Biochemist: The target is a PqqD family protein from Thomasclavelia: MKIKPGFIIRKLADNYVVVPVNNQNEFQGMIQLNQTGAFIWQQLEAGKNEDEILSLMLEKYEISLEKAKEDITLFIEKLRKDNLIDE

The starting nanobody, numbered sequentially, is: QVQLQESGGGLVQAGGSLRLSCAASGRTFSISVMGWFRQAPGTEREFVAAISWSGGSAYYADSVKGRFTISIDKAKNTVYLQMNSLKPEDTAVYYCAAHERSGSLYITHYWGQGTQVTVSS

In silico complex, binder last:
């Protein structure tokens, strides 16, 4: 699975913002992500699967397995709802 | 709920300047990021600029870099877009957008009503 092309992610102070560029997709808005959400977004952009992302989160953060799985699942579900992901 | 009202649009000659304002009302204590989009007839809404509510960080679309400046006045709950060196291609309805601060991984935004900018040659 992979995020559709045509987005830029940027850090704005304590938040990350994702905006569409170059009319490569139909999403007409911007997305605010926290630091964990930005990490997951960037791994999906790199083409990582859920298991790879889970392993990286557990290595990078002091987070439980259960919380990391929940965060990844909720994040991907929101991407599907907004039609931002190619499976 | 946050309500957004844009103002400051109008007709201006190419090379001229305009300053757009977007006043936020309602539950404004929670705003985290504000931004501007624009839509010309027959096109999709296009990102223009965004700024953190702290005022320390801004990001611009390539088409407006160096010409447009986004800023905020937290005391007035207002975001501004200073538009200089305007071109006919900048003609559009300009929409204000805002996000509320949240612990959530992923948030979408509120829209304003829009203000028309027309740049004549």

Structural biologist: All structures and outcomes here come from computation, not measurement.

Biochemist: What does S104Q do in the binder's CDR3?

Structural biologist: It is predicted to be tolerated, with no clear gain, so the starting sequence remains the working design. Serine only grazes target N34. The glutamine residue hydrogen-bonds to it, but through its backbone.

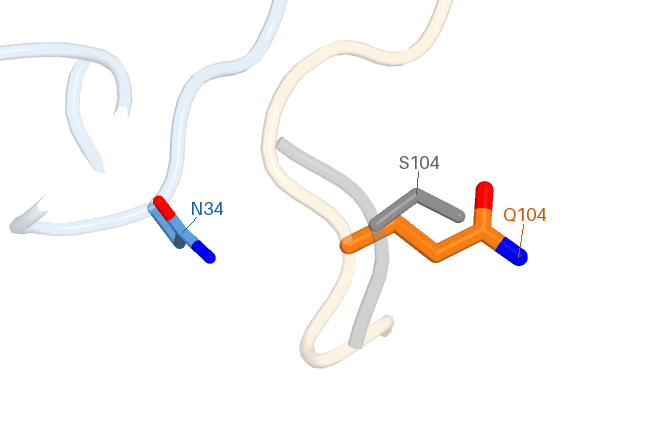
S104Q near target N34, with the old side chain gray, the new one orange and target residues blue. Only one of the repeated predictions is pictured each time, with dashes for its possible hydrogen bonds; the text goes by what most predictions agree on, which may be fewer bonds.

Biochemist: What about V33I + S102Y + G103P + H109Y?

Structural biologist: Predicted affinity decreases, and no reliable binding arrangement emerges. Proline may disturb G103's backbone hydrogen bond to target N34, and tyrosine may not replace H109 against target G29 and M30, but neither can be singled out.

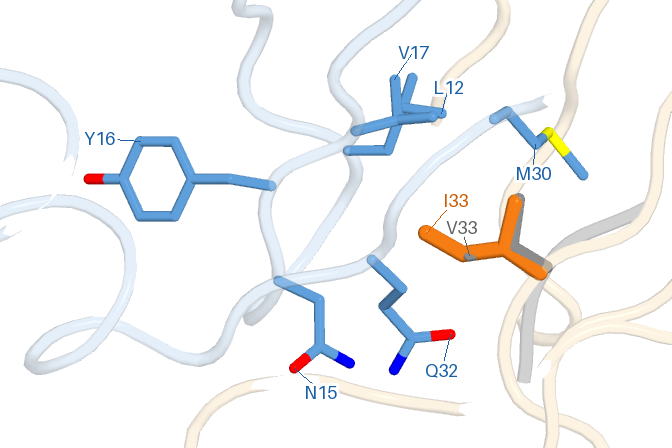
V33I amid target L12, V17, M30 and Q32.

Biochemist: And S52D + L105S + Y106I?

Structural biologist: This variant underperforms in silico, with its placement uncertain. Binder L105 lies against target T36, G37 and D71, while Y106 fills a largely hydrophobic pocket around target I31, L33, F75 and L79 and hydrogen-bonds to D82. Shrinking both plausibly weakens that anchor, while D52 puts charge beside target L12.

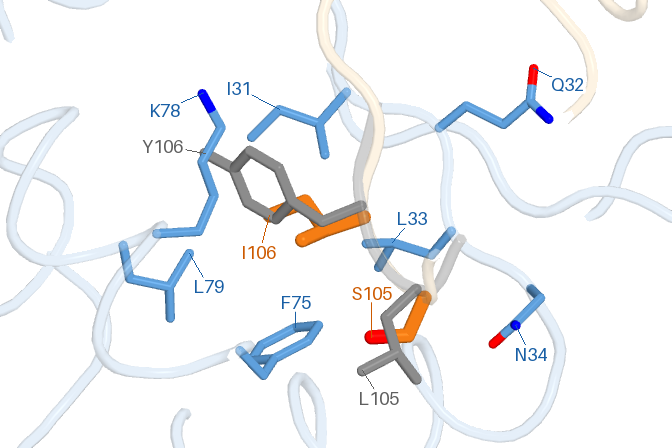
Y106I and L105S near target I31, L33, F75 and L79.

Biochemist: How does V33I fare alone?

Structural biologist: It is predicted to be advantageous and enters the working design. This CDR1 side chain trades contact with target V17 for L12 and Q32. The extra carbon probably helps it reach across the target's strands.

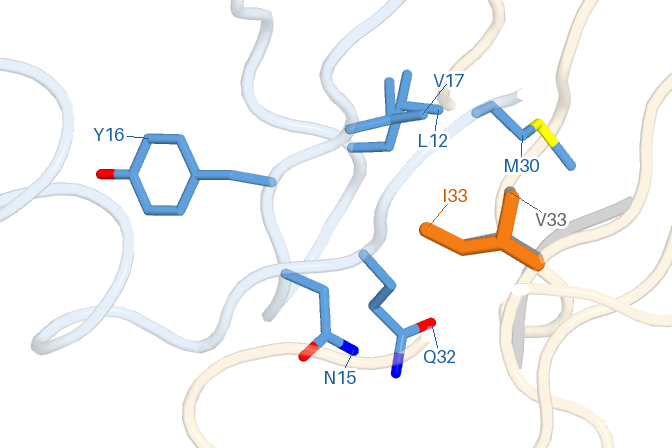
V33I with target L12, V17 and Q32.

Biochemist: What happens with S57R + E100A + L105E + Y106W?

Structural biologist: Predicted affinity is lower. Tryptophan occupies the pocket but lacks tyrosine's hydrogen bond to target D82. Binder R57 gives up target L12 and A13, A100 loses a faint contact, and E105 disengages, perhaps repelled by target D71. Binder H99 also releases target M30.

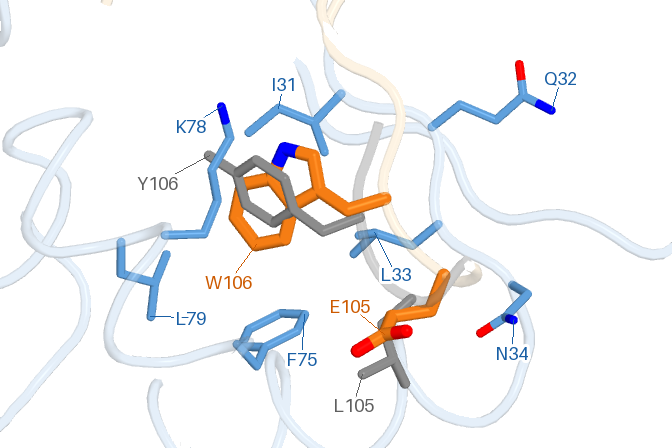
Y106W and L105E near target L33, N34, F75 and K78.

Biochemist: And I33L + R101W + S104R + L105G?

Structural biologist: The set is predicted to be severely damaging, leaving no trustworthy complex. Glycine removes the leucine that rests on target T36, G37 and D71 and may loosen CDR3, though the other changes could contribute.

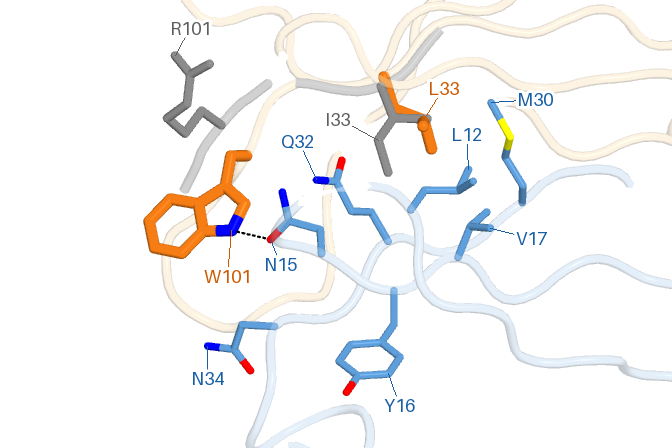
I33L and R101W near target L12, V17, Q32 and N34.

Biochemist: What comes of R101G + S104Q + H109K?

Structural biologist: Predicted affinity increases, and this becomes the working design. G101's backbone hydrogen-bonds to target Q32, while Q104 pairs with the backbone of target N34 and leans on F75. K109 loses histidine's contacts with target G29 and M30. CDR3 appears to slide, bringing binder L105 into the pocket Y106 occupied. S104Q alone was neutral earlier, so the gain seems to need at least one companion change.

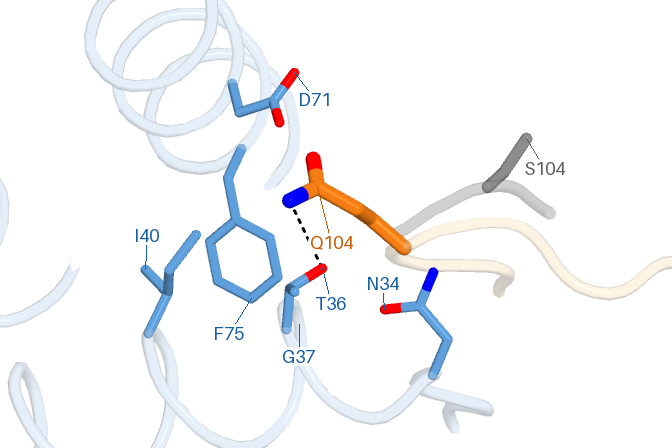
S104Q beside target N34, D71 and F75.

Biochemist: What about S52R + Y59M + L105F + T108K?

Structural biologist: Predicted affinity falls sharply, and the model cannot place the binder with confidence. Phenylalanine may fit the pocket poorly, and lysine lacks the hydroxyl T108 offers to the backbone of target M30. The CDR2 changes also alter residues facing target L12, R10 and V19.

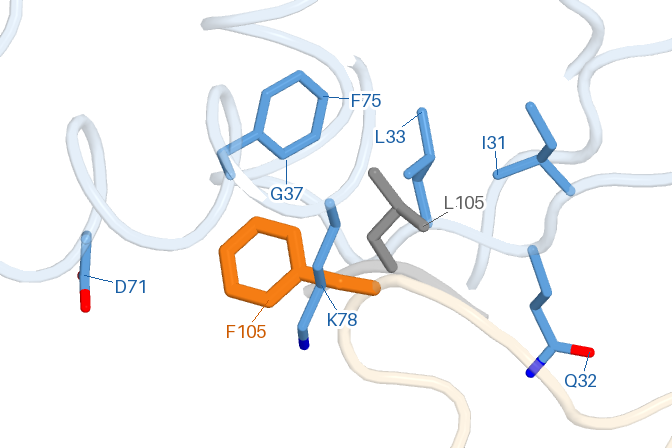
L105F near target I31, L33, F75 and K78.

Biochemist: How does I33V + S52P + Y59F compare?

Structural biologist: It underperforms badly in silico. Valine returns to target V17, giving up L12 and Q32, and binder S57 loses target L12. Yet P52 and F59 both touch more of the target than before. The reversal at 33 fits the earlier single change, but contacts alone don't explain so large a drop.

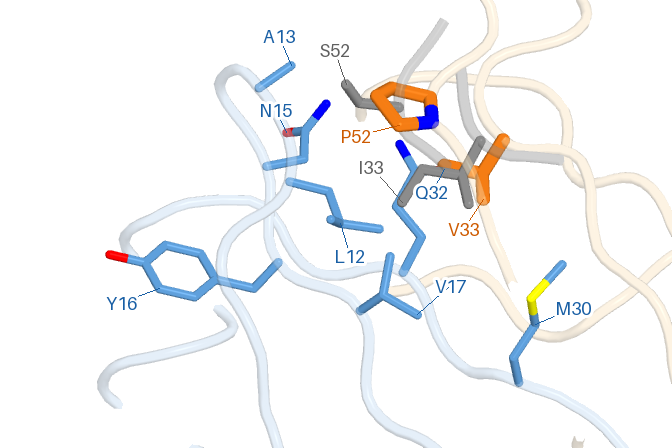
I33V and S52P around target L12, A13, V17 and Q32.

Biochemist: And S54P?

Structural biologist: Predicted affinity is essentially unchanged, so the working design stands. This CDR2 serine only brushes target A13 and proline makes no lasting contact, suggesting a peripheral position.

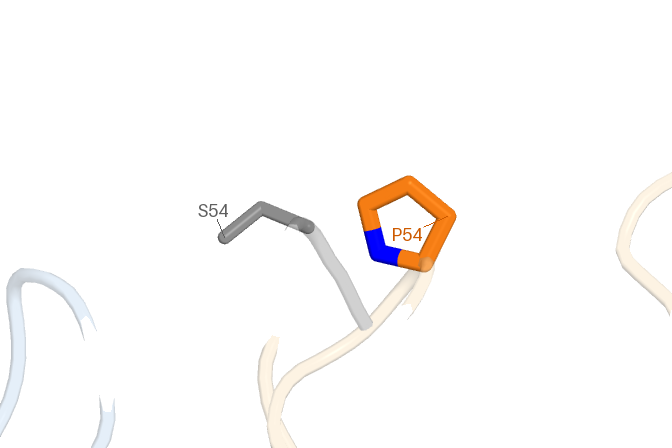
S54P, with the old binder overlaid on the new pose and no target residue close enough to draw.

Biochemist: What does S52V + A58S + Y106N do?

Structural biologist: It is predicted to be tolerated, but isn't carried forward. V52 still meets target L12, and S58, like alanine, only skims it. Since the loop shifted, binder 106 pairs with target Q32 through its backbone, which asparagine preserves. That probably explains why the once-buried tyrosine is now replaceable.

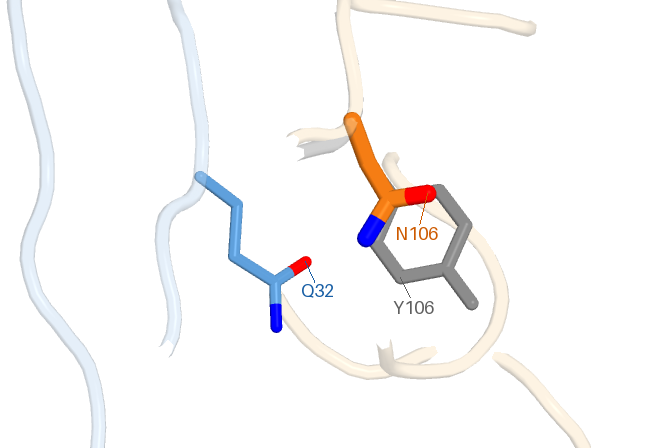
Y106N beside target Q32.

Biochemist: And S32T + S57F + Y59L + I107A?

Structural biologist: Predicted affinity is much lower. Binder T32 keeps the hydrogen bond to target Q32, F57 covers target L12 and A13, and L59 retains target R10 and V19. A107 still touches target F27 but no longer D82. Lost bulk at 107 or 59 may matter, though the contacts change little for such a decline.

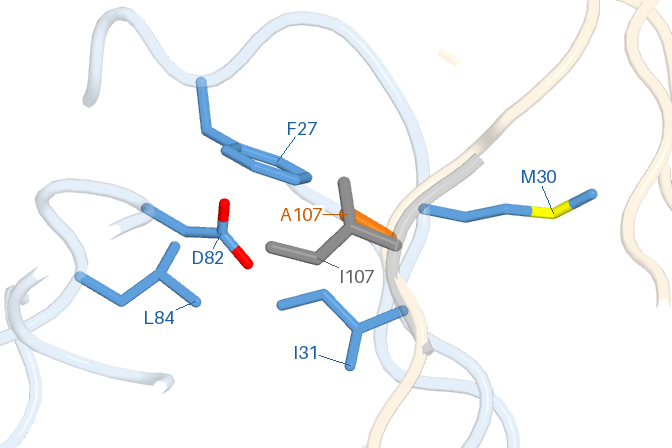
I107A near target F27, I31 and D82.

Biochemist: What about I33L + G103Y + L105W + T108P?

Structural biologist: These are predicted to be highly damaging, with no dependable pose. Proline lacks both an amide hydrogen and a hydroxyl, so it probably disrupts T108's bonds to target M30. Tryptophan may overfill the pocket, and the changes at 33 and 103 also alter contacting residues.

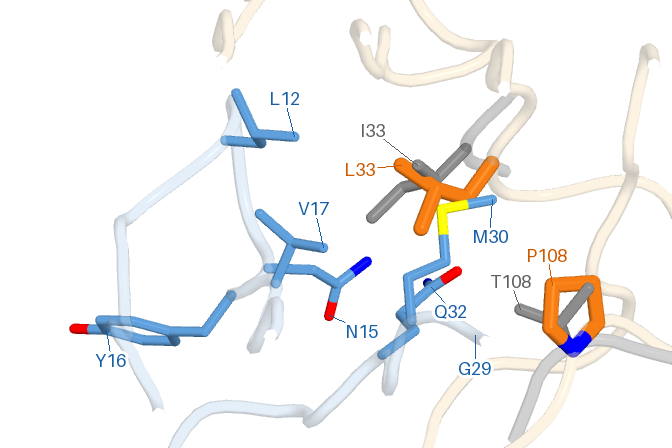
I33L and T108P near target L12, G29, M30 and Q32.

Biochemist: How does G35T + H99G + G101N + S102G fare?

Structural biologist: It outperforms the working design in silico and replaces it. G99 surrenders most of histidine's contact with target M30, I31 and Q32, while binder T35 and A97 settle against M30. N101 swaps a hydrogen bond to target Q32 for one to N15, and G102 makes no persistent contact. Removing histidine may let the surfaces nest better.

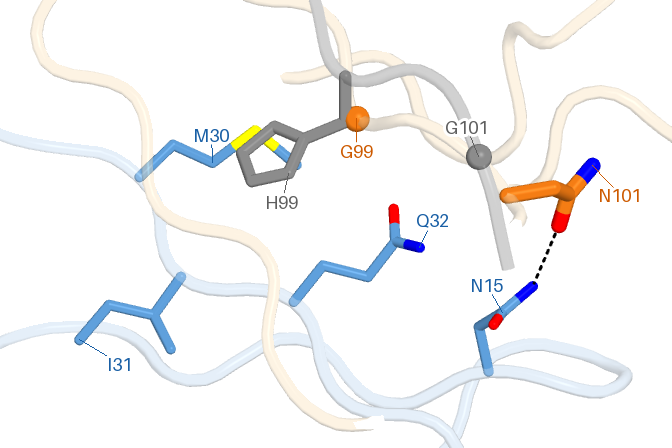
H99G and G101N with target N15, M30, I31 and Q32.

Biochemist: And S32D + T35G + N101G + G102S?

Structural biologist: Predicted affinity is higher, making this the working design. Binder D32 takes over the hydrogen bond to target N15, whose amide suits a carboxylate, and the backbones of binder S30, D32 and I33 bond to target Q32. The other changes are reversions: G35 loosens contact with target M30, G101 releases N15 and S102 stays free. Of the previous variant's changes, only H99G survives.

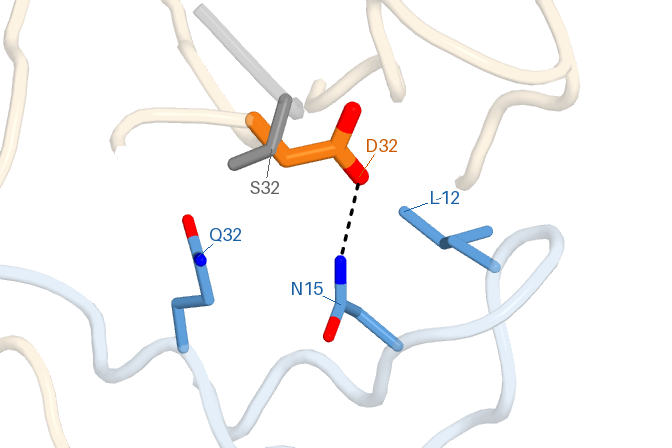
S32D near target L12, N15 and Q32.

Biochemist: What happens with S54G + G103T + Y106T + I107T?

Structural biologist: Predicted affinity decreases steeply. T103 and T106 keep backbone bonds to target N34 and Q32, and G54 loses only a glancing contact. T107 even gains hydrogen bonds to target K78 and D82, but offers less hydrophobic surface to F27 and I31. In CDR1, D32 loses target N15, S30 loses Q32 and I33 loses L12, which may outweigh those gains.

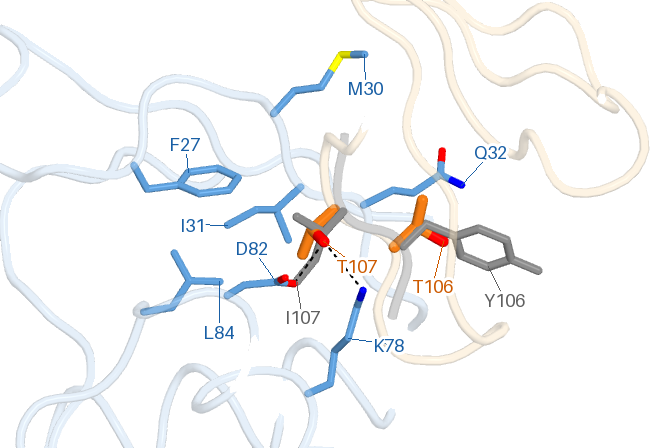
I107T and Y106T near target F27, Q32, K78 and D82.

Biochemist: Which design is best overall?

Structural biologist: The one carrying S32D + V33I + H99G + R101G + S104Q + H109K. Its interface is confidently modelled, and its predicted affinity is far above the start's.

Its sequence is: QVQLQESGGGLVQAGGSLRLSCAASGRTFSIDIMGWFRQAPGTEREFVAAISWSGGSAYYADSVKGRFTISIDKAKNTVYLQMNSLKPEDTAVYYCAAGEGSGQLYITKYWGQGTQVTVSS

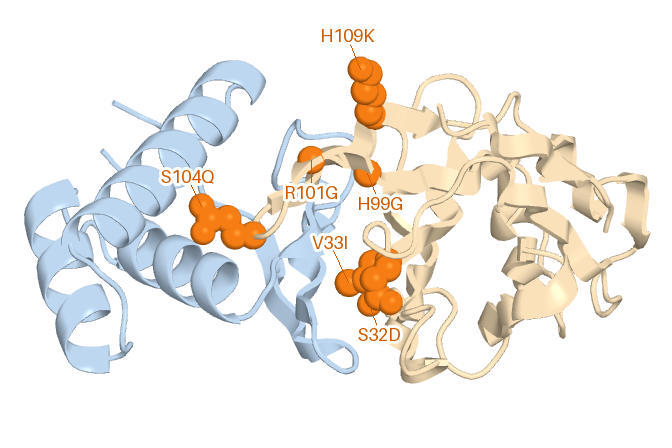
The final complex, target pale blue and binder pale orange, with side chains that differ from the start as orange spheres.

Biochemist: What does this target want from a binder?

Structural biologist: The predictions favor a CDR3 whose backbone at 104, 106 and 108 pairs with target N34, Q32 and M30. Along it, they favor glutamine at 104 against target D71 and F75, leucine at 105 among target L33, F75, K78 and L79, isoleucine at 107 against target F27 and I31, and threonine at 108. Glycines at 99, 101 and 103 may give that loop room.

In CDR1, they favor aspartate at 32 for target N15 and isoleucine at 33 for target L12, V17 and M30. Binder Y59 covers target R10 and V19, while framework F37 and W111 meet target G29. Positions 54 and, in the shifted loop, 106 tolerate some variation.

Every variant replacing L105, I107 or T108 is predicted to bind worse, as is every one moving away from I33. Those changes always came in groups, so avoiding them is a caution rather than a rule. Extra contacts or hydrogen bonds alone don't ensure higher predicted affinity.